Mutating a minibinder against Immunity protein 35

The target is Immunity protein 35 from Gammaproteobacteria.

Target sequence: MIARHEAKEFVETEIANYPKPESDRYIILDEETIEKEWGWVFFYTSEKWHQTQELKYAVAGNAPLIVERSTGNIVVTGTAEPVENYIKEYECSQSKNA

Starting binder: PIHVKARKEGGFVVILIEHGEDTIFAPFRVSDLVEGNVYILKDAVDMLQEKYGPLELVFEIDVDDPEIRKKLERLFELLEELNQ

All structures and binding effects here are computed rather than measured, so they may be mistaken.

1. V34->N + L48->F ranks worse than the starting binder, which remains the template. Binder position 34 only grazes target A80 with either side chain, and the phenylalanine in helix 1 meets target L55 just as the leucine does. Binder N37 stops resting against target T79, but the step does not separate the effects of the two mutations.

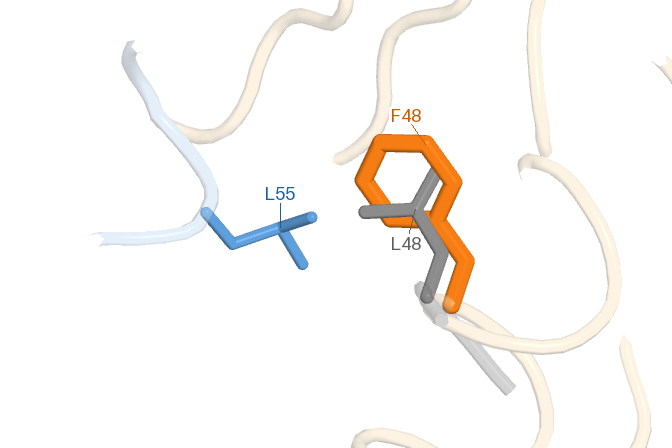
L48->F beside target L55, with the old side chain in gray, the new one in orange and the target in blue. The close-ups each come from a single predicted structure, whose polar contacts are dashed; the text counts only contacts that most of the models share.

2. With P27->I + L75->I, predicted affinity increases, and this becomes the template. In binder strand 3, proline only skims the target, whereas isoleucine lies against target Y18 and makes a main-chain hydrogen bond with target A60. Unlike proline, it has an amide hydrogen to offer. Binder position 75 has no steady target contact before or after, though that does not prove the gain belongs to I27.

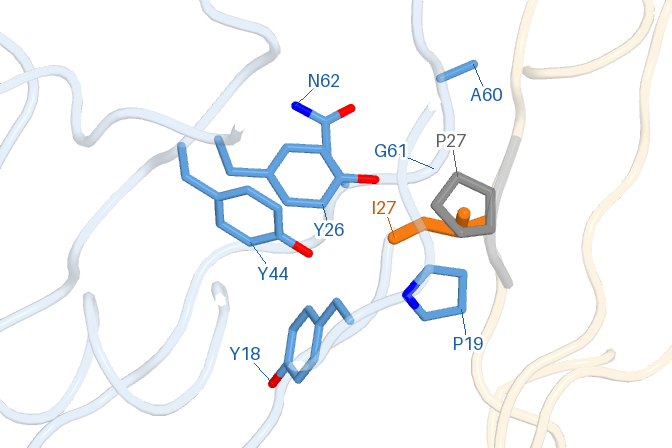
P27->I among target residues including Y18, P19, A60 and G61.

3. M47->Y makes a far poorer predicted binder and is dropped. Both side chains reach target L55 from helix 1, but binder I24 now loses target A58, and binder N37 loses its hold on target A80. Possibly a rigid ring fits less easily than flexible methionine and shifts the binder on the surface.

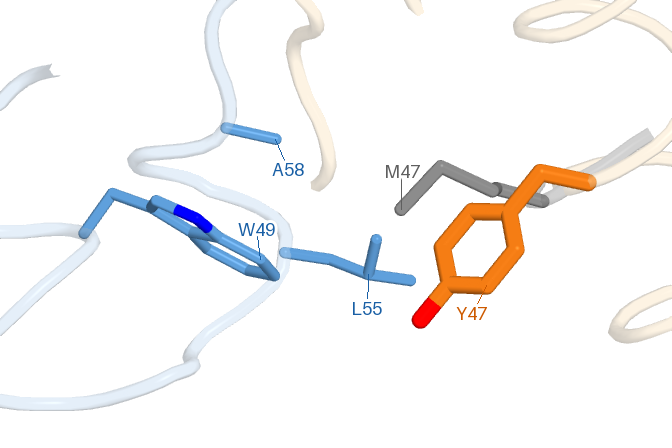
M47->Y with target W49, L55 and A58.

4. Computed binding goes up with I40->V, which joins the template. The smaller helix 1 side chain still touches target A60 and T79. Binder D22 gains a hydrogen bond to the backbone of target K56, while binder F28 leaves target G61 and binder N37 gives up its hydrogen bonds. That mixed exchange does not explain the gain, although less bulk here may let the surfaces settle more comfortably.

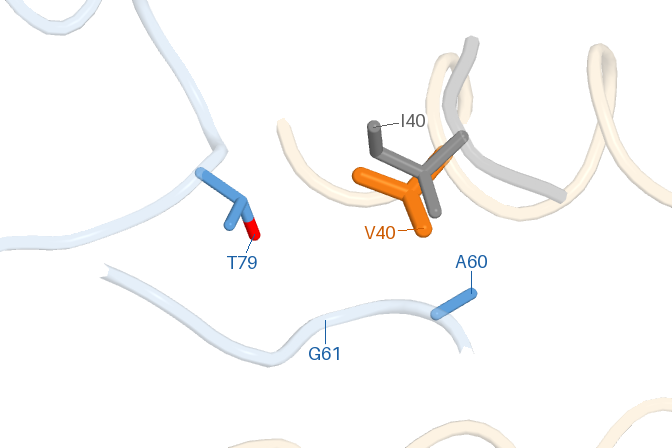
I40->V near target A60, G61 and T79.

5. E9->Y + M47->F ranks far worse, so the template stands. The new rings keep the old partners, target P19 for position 9 and target L55 for position 47. However, binder L48 loses target L55, and binder D22 loses its bond to target K56. Together with step 3, this suggests that position 47 accommodates aromatics poorly, though Y9 may share the blame.

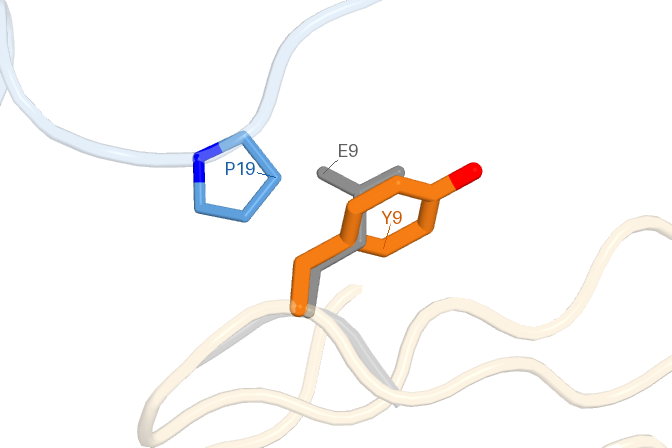
E9->Y next to target P19.

6. For F25->T + I27->V, predicted binding is much weaker, and neither is kept. Binder F25 spans target P19, K20 and P21, of which threonine reaches only P21. Valine at 27 keeps target P19 but loses Y18, and binder I24 and L48 both come away from target L55. The main-chain bonds of strand 3 survive, so the likely cost is lost nonpolar contact.

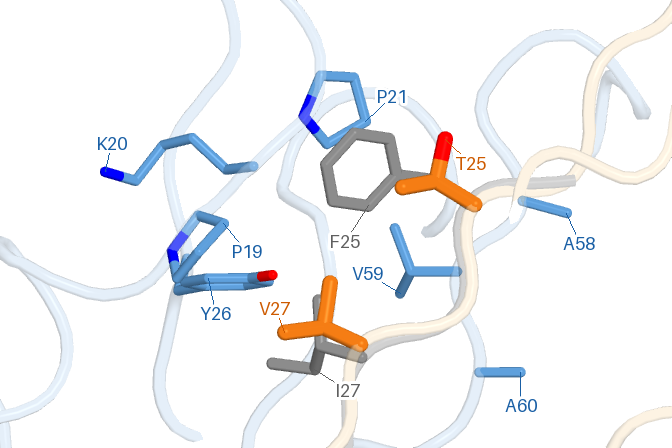
F25->T + I27->V with the target stretches P19 to P21 and A58 to A60.

7. A26->V gives a better predicted binder and is carried forward. This strand 3 position sits against target A60 in both forms. Around it, binder F28 regains target G61 and binder N37 regains hydrogen bonds to target T79 and A80, while binder V40 loses target T79. Valine offers more nonpolar surface than alanine and favors strand geometry, either of which could help.

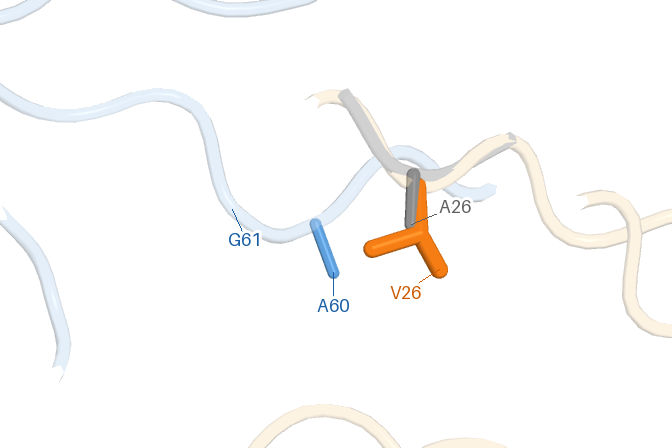
A26->V beside target A60 and G61.

8. F25->Y + N37->Y leaves predicted affinity about level, and the template is unchanged. Binder Y25 keeps the phenylalanine's contacts and adds a hydrogen bond to the backbone of target K20. Binder Y37 still lies on target T79 and A80, but without the asparagine's hydrogen bonds. A gain may be cancelling a loss, or both mutations may be neutral.

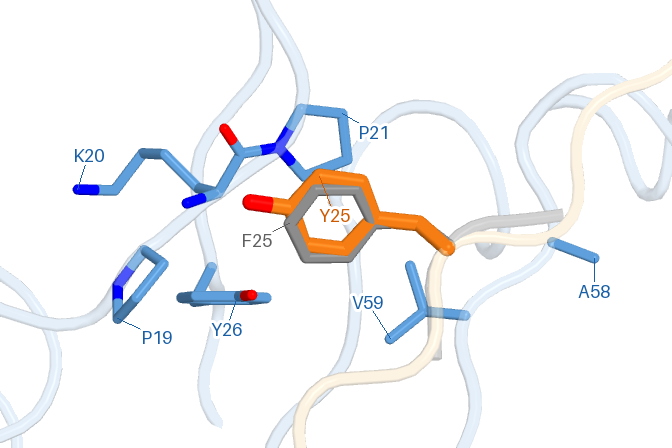
F25->Y with target P19, K20, P21 and their neighbors.

9. Computed binding goes down sharply with S31->D + V40->L, and the pair is discarded. Binder position 31 makes no lasting target contact in either form. Leucine at 40 reaches target T79 as well as A60, but binder I27 trades target Y18 and P19 for G61. The longer side chain may displace the strand, which would agree with step 4, though an effect of the new charge cannot be excluded.

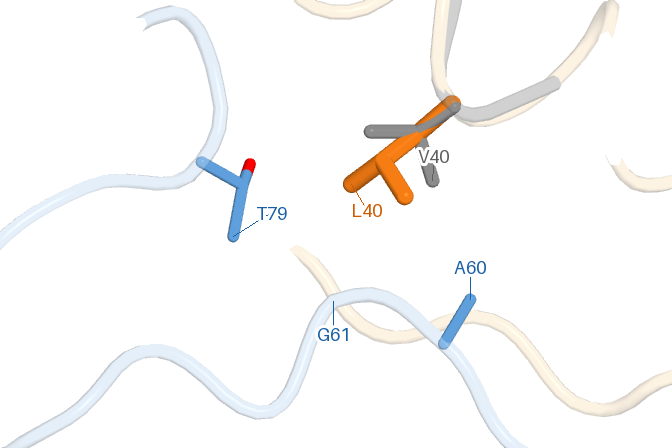
V40->L near target A60, G61 and T79.

10. D32->F + V34->S ranks better and becomes the template. In the binder loop, aspartate touches target G78 and hydrogen bonds to the backbone of target T79. Phenylalanine gives up that bond and spreads across target V76, T77, G78 and Y86. Position 34 still only brushes target A80, so covering this patch with a ring is the likelier cause, although the mutations are not tested apart.

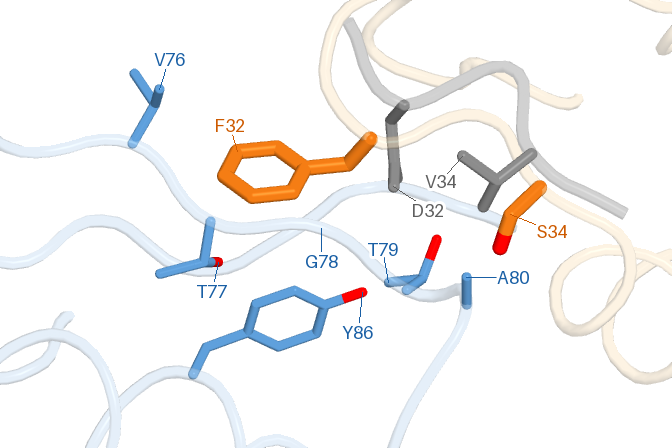
D32->F + V34->S with target V76 through A80 and Y86.

11. With F25->G, predicted affinity decreases, so phenylalanine stays. Glycine preserves the main-chain bonds to target A58 and A60 but has nothing to lay over target P19, K20 and P21, and binder I27 loses target P19 too. Since this mutation comes alone, it argues that the ring contributes, probably by covering the prolines and perhaps by steadying the strand.

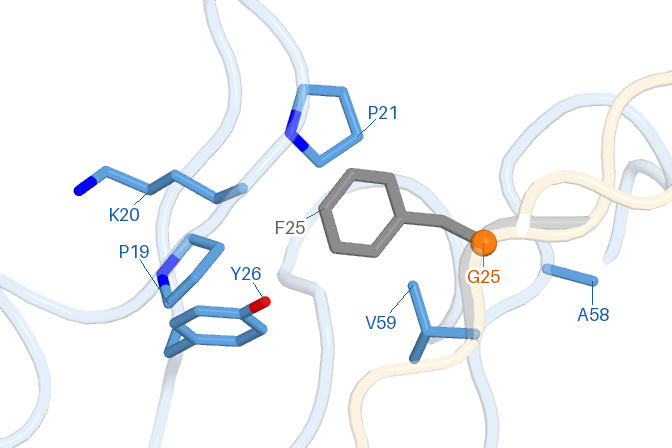
F25->G opposite target P19, K20, P21 and A58.

12. F25->D + G36->I is a much poorer predicted binder and is set aside. Of the target's P19 to P21 stretch, aspartate touches only P21, and it brings a charge to a largely nonpolar surface. Isoleucine at 36 makes firmer contact with target A80, yet binder F32 loses target G78 and Y86. Both aromatic patches suffer, so either mutation could be costly.

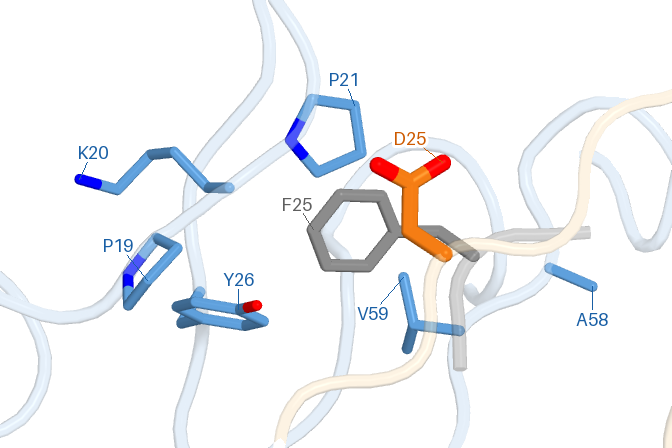
F25->D with target residues including P19, K20 and P21.

13. Predicted binding is weaker for T23->W + R29->F, and the template holds. Tryptophan at 23 remains at the fringe of the interface despite its size, and neighboring binder D22 loses its bond to target K56. Phenylalanine at 29 lies against target Y18 and V76 but cannot reproduce the arginine's hydrogen bond to that tyrosine. These polar losses may contribute, though neither is isolated.

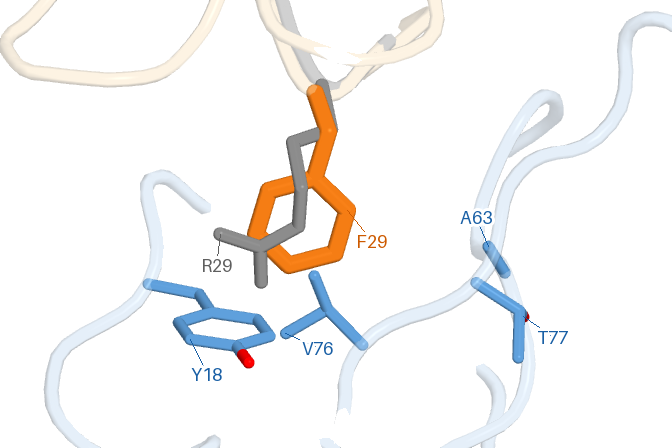
R29->F among target Y18, A63, V76 and T77.

14. N37->G + V40->L ranks far worse and is not kept. Glycine removes the contact between position 37 and target A80. Leucine stays on target A60, while binder I27 slips from target P19 and N62 toward G61. A similar shift accompanies L40 in step 9, with a different partner mutation, which strengthens the inference that leucine fits this site badly.

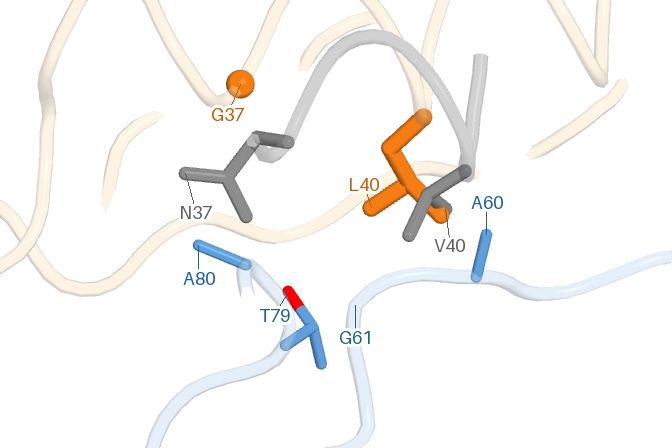
N37->G + V40->L with target A60, G61, T79 and A80.

15. The reversion I27->P leaves computed binding essentially unchanged, and the template keeps isoleucine. Proline retains target N62 but loses target P19 and the main-chain bond to target A60, while binder N37 picks up a hydrogen bond to target T79. The backbone bond gained in step 2 therefore looks dispensable in this template, a reason for caution in crediting it with that earlier improvement.

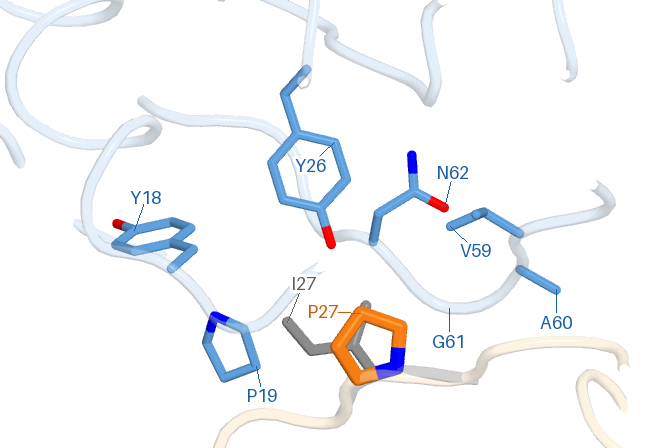
I27->P among target residues including P19, A60 and N62.

16. Predicted affinity decreases with F12->L + R29->Y, so both are dropped. Leucine in binder strand 2 still meets target Y18 and P19. Tyrosine at 29 keeps a hydrogen bond to target Y18 and rests against target Y18, A63 and V76, so the contacts do not account for the decline. As in step 13, the arginine's charge and flexibility are gone, which may matter, but so may the smaller side chain at 12.

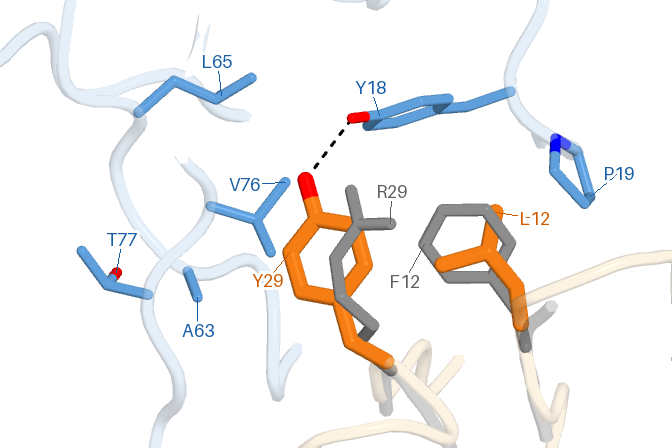
F12->L + R29->Y with target Y18, P19, A63 and V76.

17. D22->W + F25->W makes predicted binding far weaker, leaving the template as it is. Binder D22 touches target L55 and bonds to the backbone of target K56, whereas tryptophan merely leans on that lysine. Binder W25 keeps all the phenylalanine's partners. The visible loss is thus at 22, although the larger ring at 25 could also fit less well.

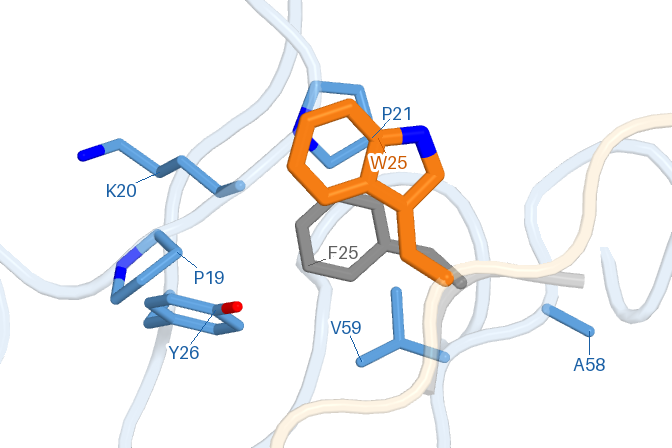
F25->W beside target P19, K20, P21 and Y26.

18. V26->L + F32->V ranks about the same as the template and is not adopted. Leucine keeps the contact with target A60, while valine at 32 holds only G78 of the target patch under the ring. Binder F25 gains target V59, and binder N37 bonds to target T79. These gains may offset the smaller footprint, or the ring at 32 may not be essential.

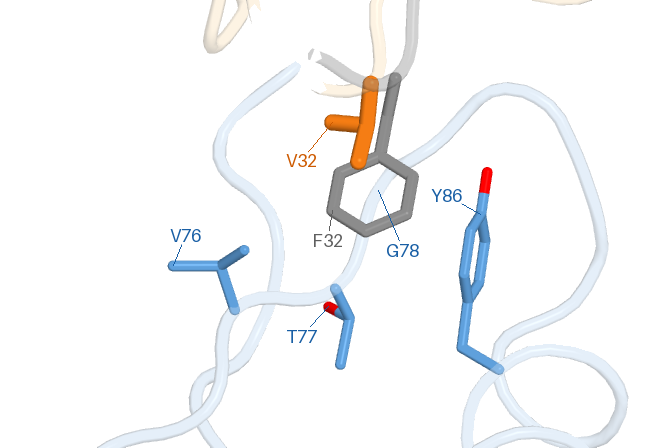
F32->V with target V76, T77, G78 and Y86.

The best design is the template from step 10, carrying A26->V + P27->I + D32->F + V34->S + I40->V + L75->I. It ranks far better than the start, and its interface is predicted with confidence.

Final binder: PIHVKARKEGGFVVILIEHGEDTIFVIFRVSFLSEGNVYVLKDAVDMLQEKYGPLELVFEIDVDDPEIRKKLERIFELLEELNQ

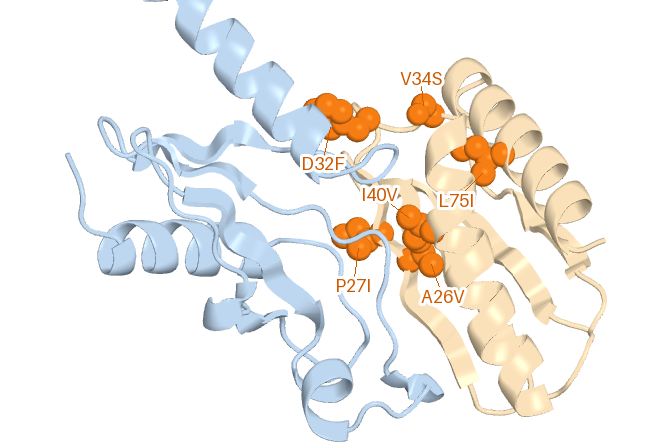
The whole final complex, with the target in pale blue, the binder in pale orange and the side chains that differ from the start as orange spheres.

The predictions favor a binder whose strand 3 pairs through its backbone with target A58 and A60 and carries nonpolar side chains. Binder position 25 wants a ring over target P19 to P21: phenylalanine serves, and tyrosine appears tolerated. Valine is preferred to alanine at 26, while 27 accepts isoleucine or proline. On one flank, binder F32 covers target V76 to G78 and Y86, though valine there does as well when paired with L26. On the other, binder D22, I24, M47 and L48 gather around target L55. Binder position 40 does best with compact valine, and F12 and R29 are worth keeping beside target Y18.

The predictions argue most directly against glycine at binder position 25 and tyrosine at 47. With less certainty, because the mutations come in pairs, they also disfavor leucine at 40, threonine, aspartate or tryptophan at 25, phenylalanine at 47 or 48, and aromatic replacements for binder D22 and R29.